# Nanobody mutations at a helix and loop site of a bacterial long-chain-fatty-acid-CoA ligase

A glutamate contacted by three consecutive CDR2 residues of the starting nanobody was the most distinctive feature of this site on a bacterial long-chain-fatty-acid-CoA ligase. All structures and effects on binding described here came from computation rather than experiment.

Target sequence: MEEFLHQHQTIKEVQVIGVPDQKYGEEVMAWIILKDGVQVSEDELKAYCKGQIATYKIPKYWKFVSEFPTTVTGKVRKVEMRDISAKELGLTQRK

Starting nanobody: QVQLQESGGGLVQAGGSLRLSCAASGTISKFAMMGWYRQAPGKEREFVATILRSGVTDYADSVKGRFTISRDNAKNTVYLQMNSLKPEDTAVYYCAVIEPGDDGEMYWGQGTQVTVSS

Backbone model:
Amino acid sequence: MEEFLHQHQTIKEVQVIGVPDQKYGEEVMAWIILKDGVQVSEDELKAYCKGQIATYKIPKYWKFVSEFPTTVTGKVRKVEMRDISAKELGLTQRK
Amino acid sequence: QVQLQESGGGLVQAGGSLRLSCAASGTISKFAMMGWYRQAPGKEREFVATILRSGVTDYADSVKGRFTISRDNAKNTVYLQMNSLKPEDTAVYYCAVIEPGDDGEMYWGQGTQVTVSS
């Protein structure tokens, strides 16, 4: 999934994570950094995916950010991304 | 809800050009994506080109530099300019659109035949 999204001309960087979901246990979420000066909406990127890959592979949740949380050596912190996303979306902590 | 009408297909000699059009009618406009796909005999339908509402385009590697996609939002119409056509471009070309919004539905046209002779 990350390779497919990373190929898109509007995307600078992407990280795909799992997040809790009340209905399905876990769902797929994309964190996306767009290239500078690009204006593209979530529904446009989902439409790009729907036109080329199976619907169940498309991330259910999307977050557009300017940077990813990283270690001091620059390694992406996926566990932190998951925790941030679950809190913001009210997953697992709400029923 | 959405009806798609392709036009502009036909027979052309290798090296020639064709321009496909697809007009969308119905109650839906500002499609998140409009695009073209094709299916050759004995092969699976394949992606050719898409254009997003923002104007962002994507092309299959096999057609880059030869095909140009564009859209006219006022007419809800998408176009495919096909230049430097090759026999391997022979296929039925399908127009497709995706509704705006999170769970937008995808709609397909009936297809138009493009045949490129050597």

That glutamate, target E44, followed E42 and D43 at the acidic start of a helix extending to Q52. Target loop residues H8 to T10 and Q39 to S41 completed the site. All mutations were in the binder, and numbering is sequential along each chain instead of following an antibody scheme.

## L52Y+G101N

In the starting design, binder L52 in CDR2 rested against target E44, and the backbone of binder G101 in CDR3 hydrogen-bonded to target D43. L52Y+G101N was computed to be strongly unfavorable. No reliable pose emerged, so a bulkier side chain and the loss of glycine's flexibility both remained possible causes.

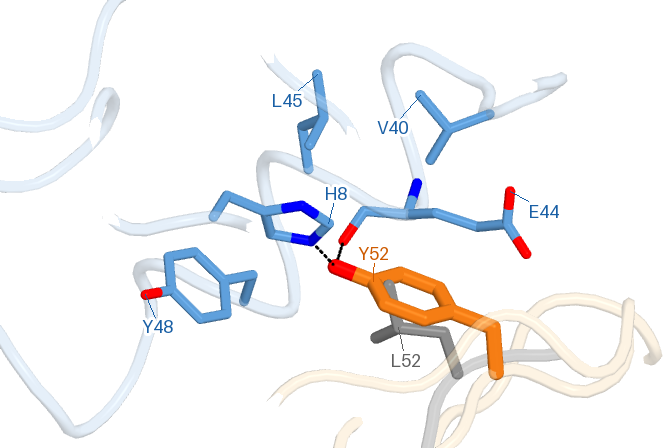
Binder L52Y near target H8, V40, E44 and Y48, with the old side chain in gray, the new one in orange and target residues in blue. Each close-up shows one of several predicted models, with close polar atoms joined by dashes; the text goes by what most predictions agree on, which may be fewer bonds.

## L52F+D102M

This candidate replaced the leucine beside target E44 along with binder D102 in CDR3, which formed a salt bridge with target K46 but lay near the like-charged target E42. The pair was predicted to diminish binding sharply. The nanobody could not be placed with confidence, perhaps because a rigid ring fitted poorly where leucine had been.

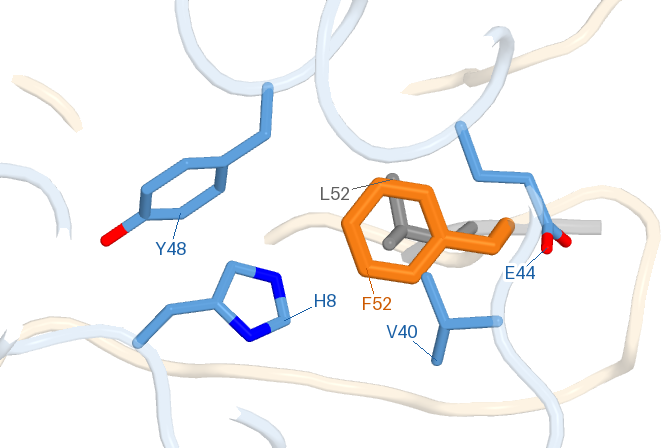
Binder L52F with target H8, V40, E44 and Y48.

## L52Q+S54Y

Both mutated CDR2 residues had engaged target E44, L52 by packing and S54 by backbone and side-chain hydrogen bonds. L52Q+S54Y was predicted to be highly deleterious relative to the start. Its binding geometry was uncertain, but glutamine would make a nonpolar contact polar, and tyrosine would hold its hydroxyl much farther out than serine.

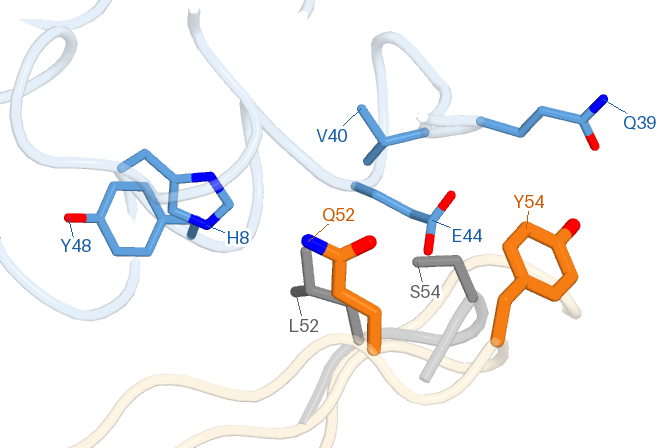
Binder L52Q+S54Y, laid onto the earlier design's pose, near target V40, E44 and Y48.

## V56I+D102N

Binder V56 in CDR2 lay against target Q9 and T10, while binder D102 sat near the opposite charges of target E42 and K46. V56I+D102N was predicted to boost binding and became the running best.

The longer I56 kept both loop contacts and also reached target V40. N102 gave up the salt bridge but touched target K46 and E42, hydrogen-bonding to E42 and the backbone of D43. Fuller packing and relief of charge repulsion were both plausible contributors, although neither mutation was tested alone.

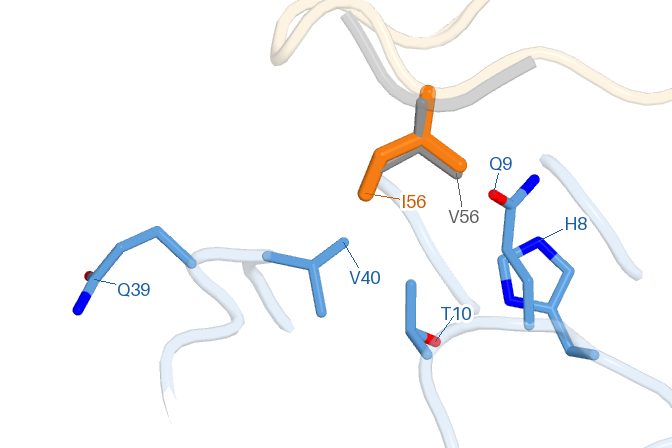
Binder V56I with target Q9, T10 and V40.

## A32S+L52F

Binder A32 in CDR1 touched target D43, next to the contact between binder L52 and target E44. Against the new running best, A32S+L52F was computed to be very unfavorable. No dependable complex was obtained. The recurrence of this result with L52F cast suspicion on the phenylalanine without clearing the serine.

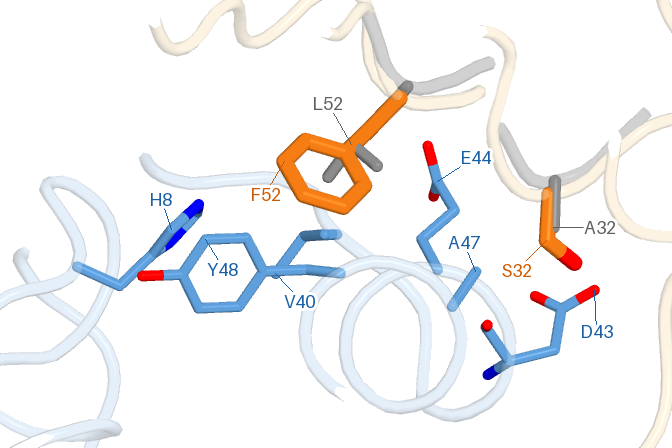
Binder A32S+L52F, superposed on the earlier design's pose, near target D43, E44, A47 and Y48.

## A32V+I56V

This candidate enlarged the alanine facing target D43 and reverted binder I56, which contacted target Q9, T10 and V40. The combination was predicted to be deleterious. V32 touched target E44 and A47 as well as D43, whereas V56 no longer reached target V40. Either the loop contact outweighed the added helix contacts, or valine crowded position 32, or possibly both.

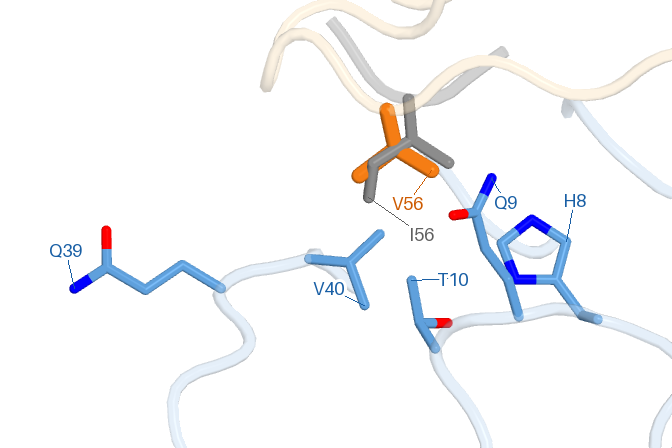
Binder I56V with target Q9, T10 and V40.

## L52F+I98V

Binder I98 in CDR3, which leaned on target A47 and K50, was shortened while phenylalanine replaced the leucine at target E44. L52F+I98V was predicted to diminish binding greatly. With no trustworthy pose to inspect, the likeliest explanation was the one shared with earlier candidates, the loss of L52.

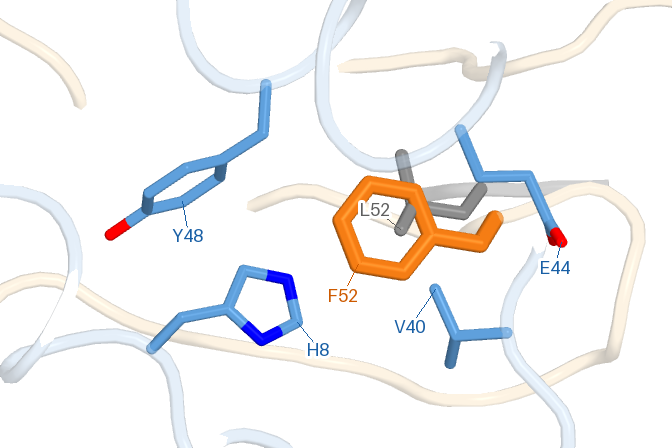
Binder L52F beside target H8, V40, E44 and Y48.

## R53K+D58S

In CDR2, binder R53 formed a salt bridge with target D43, hydrogen-bonded to target S41 and contacted target E44. Binder D58 hydrogen-bonded to target H8 and lay against target Y48. R53K+D58S was computed to be unfavorable.

K53 retained only the E44 contacts, and S58 merely grazed the target. Elsewhere, binder N102 switched its hydrogen bond from target E42 to K46, and binder P100 replaced A32 against target D43. Positive charge alone apparently did not reproduce the bonding of arginine's branched guanidinium group, though the smaller serine may also have contributed.

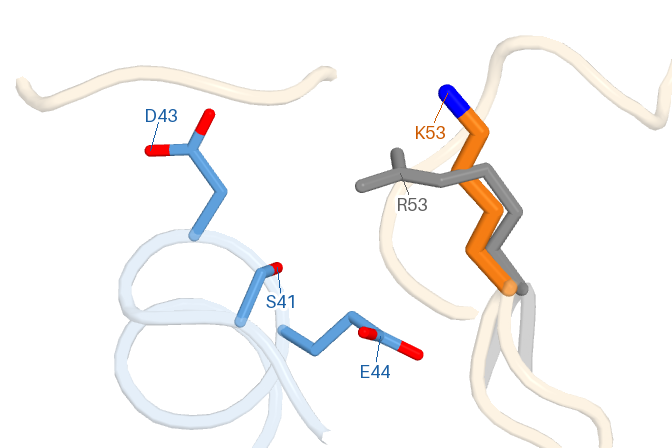
Binder R53K with target S41, D43 and E44.

## M34L+I98V

Binder M34 in CDR1 had no consistent target contact, while binder I98 met target A47 and K50. M34L+I98V was predicted to be beneficial, and both mutations joined V56I+D102N in the running best.

L34 likewise made no lasting contact, and V98 kept only target A47. However, binder M106 now met target K50, and binder D58 added packing with target H8 and a hydrogen bond to target Q9. Binder Y37 and N102 lost their hydrogen bonds to the target backbone at G51 and D43, respectively. The interface may have settled differently, but these mixed changes did not clearly explain the gain. The tolerance of V98 here further implicated L52F in the earlier pairing.

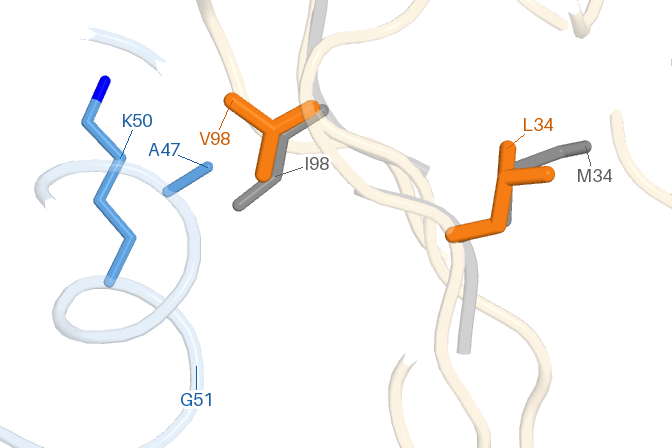
Binder M34L+I98V with target A47, K50 and G51.

## A32H+D58H

Histidines replaced binder A32, beside target D43, and binder D58, which now engaged target H8, Q9 and Y48. Compared with the updated running best, this candidate was predicted to be severely deleterious.

Both histidines kept those partners, but binder R53 lost its bonds to target S41 and D43, and binder G101 lost its backbone bond to D43. A bulky ring at position 32 may have displaced these neighbors, although an effect of H58 could not be excluded.

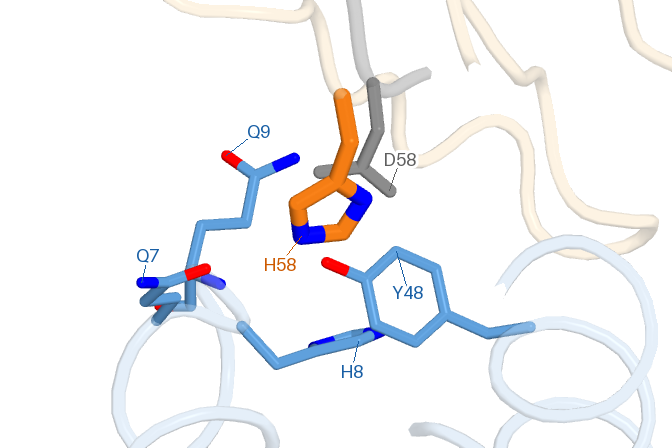
Binder D58H with target Q7, H8, Q9 and Y48.

## T50G+L52D

Binder T50 in CDR2 only brushed target Y48, and binder L52 packed against target E44. T50G+L52D was computed to be highly unfavorable. No credible docked arrangement resulted. Aspartate would put a negative charge beside the glutamate, and glycine might have loosened the base of CDR2.

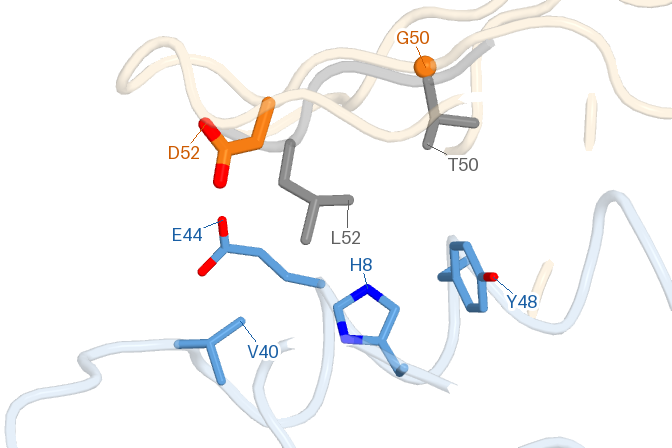
Binder T50G+L52D, laid onto the earlier design's pose, near target H8, V40, E44 and Y48.

## A32H+L52H

Binder A32 and L52 supplied nonpolar contacts to target D43 and E44, respectively. Changing both to histidine was predicted to diminish binding drastically. The pose was unresolved, but the outcome fitted the poor showing of other candidates carrying a ring at either position.

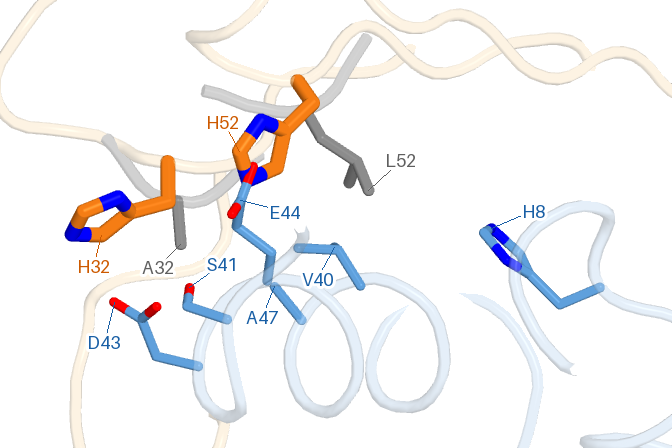
Binder A32H+L52H, overlaid on the earlier design's pose, near target S41, D43, E44 and A47.

## R53E+I56E

Glutamates replaced binder R53, the salt-bridge partner of target D43, and binder I56, which nestled against target Q9, T10 and V40. The result was computed to be strongly unfavorable. Although no convincing pose was found, charge reversal beside the acidic helix probably introduced repulsion, and a carboxylate would be a poor substitute for isoleucine's nonpolar surface.

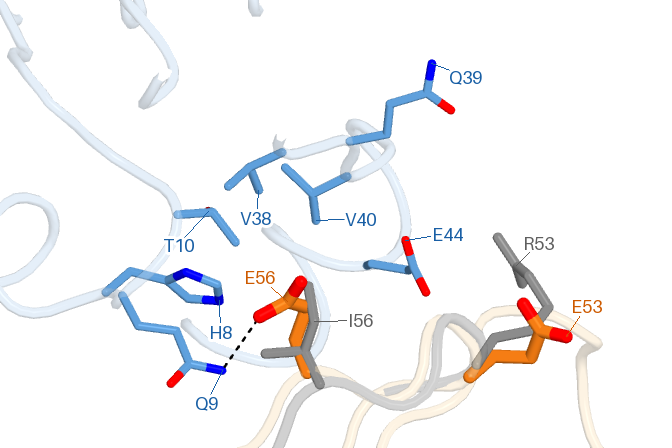
Binder R53E+I56E, laid onto the earlier design's pose, near target Q9, T10, V40 and E44.

## P100L+G101R

In CDR3, binder P100 made glancing contact with target D43, to which the backbone of binder G101 hydrogen-bonded. P100L+G101R was predicted to be markedly deleterious.

L100 settled against D43, but R101 hardly reached it and the backbone bond disappeared. Binder A32 also left D43, and binder R53 lost its bonds to target S41 and D43. Replacing proline and glycine likely reshaped the loop, at a cost that an added positive charge did not offset.

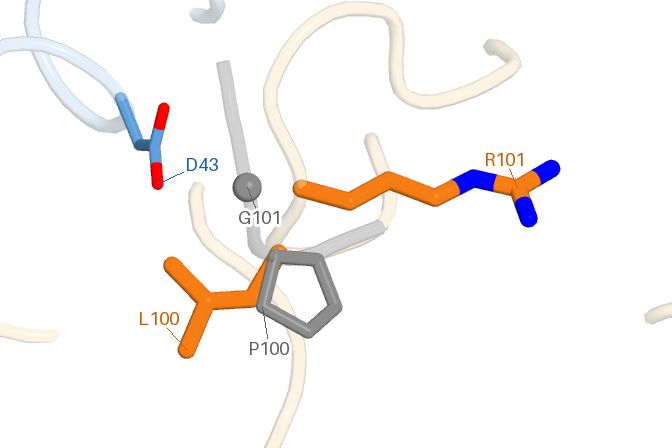
Binder P100L+G101R with target D43.

## L52N+S54N

Asparagines replaced binder L52 and S54, which respectively packed against and hydrogen-bonded to target E44. This pair was predicted to diminish binding steeply. Its contacts could not be assigned reliably. Because asparagine is no larger than leucine, excess bulk seemed insufficient to explain all the results at position 52, where shape and nonpolar character probably both mattered.

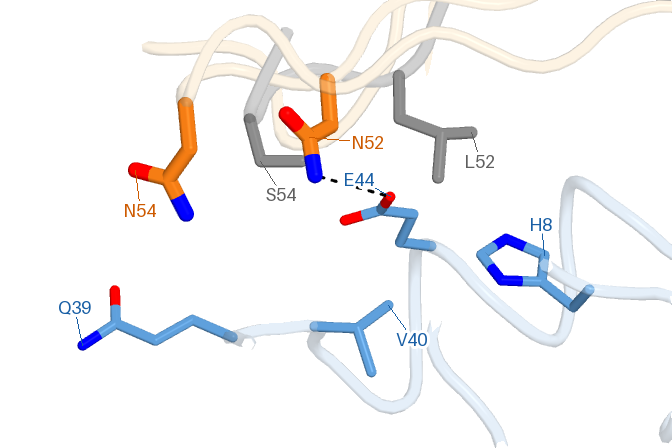
Binder L52N+S54N, superposed on the earlier design's pose, near target H8, Q39, V40 and E44.

## R53Y+S54E

Binder R53 linked target S41, D43 and E44, and binder S54 hydrogen-bonded to that same glutamate. R53Y+S54E was computed to be very unfavorable. No well-defined pose remained, plausibly because the mutations removed a positive charge and added a negative one opposite the acidic patch.

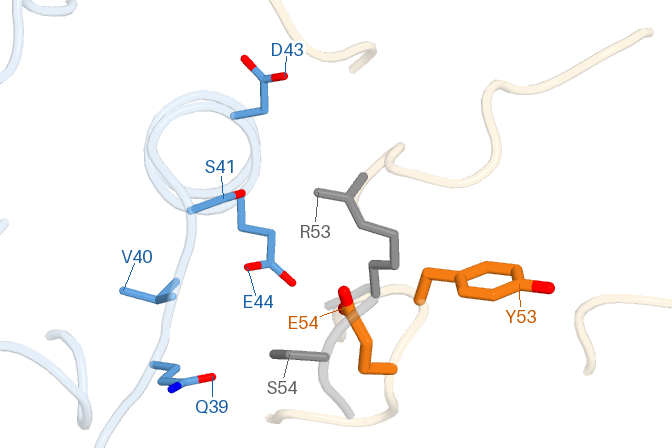
Binder R53Y+S54E, overlaid on the earlier design's pose, near target S41, D43 and E44.

## The overall design and the site's preferences

The best design carried M34L+V56I+I98V+D102N. Together these mutations were predicted to boost binding greatly over the start, with moderate confidence in the modelled interface.

Final nanobody: QVQLQESGGGLVQAGGSLRLSCAASGTISKFAMLGWYRQAPGKEREFVATILRSGITDYADSVKGRFTISRDNAKNTVYLQMNSLKPEDTAVYYCAVVEPGNDGEMYWGQGTQVTVSS

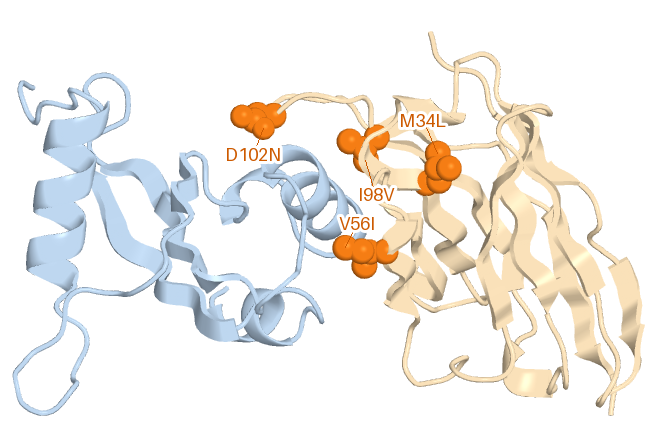
The final complex, with the target in pale blue, the binder in pale orange and side chains that differ from the start as orange spheres.

The predictions favored an interface built around CDR2, with leucine at binder position 52 against target E44, arginine at 53 bridging target S41 and D43, and a small hydroxyl side chain at 54 bonding to E44. They also favored isoleucine at 56, reaching target V40, and aspartate at 58, engaging target H8, Q9 and Y48. Near the acidic end of the helix, the preferred binder kept a small A32 and the P100 and G101 pair, with a neutral amide at 102. Farther along, binder V98 (introduced with L34), M106, the G104 backbone and framework Y37 and F47 covered target A47, K50, G51 and Q52.

Because mutations came in pairs, these preferences at single positions remained inferences. On that basis, the predictions favored avoiding replacement of L52, acidic side chains at binder positions 52 to 54, added bulk at 32, and loop changes that pull R53 and G101 away from target D43.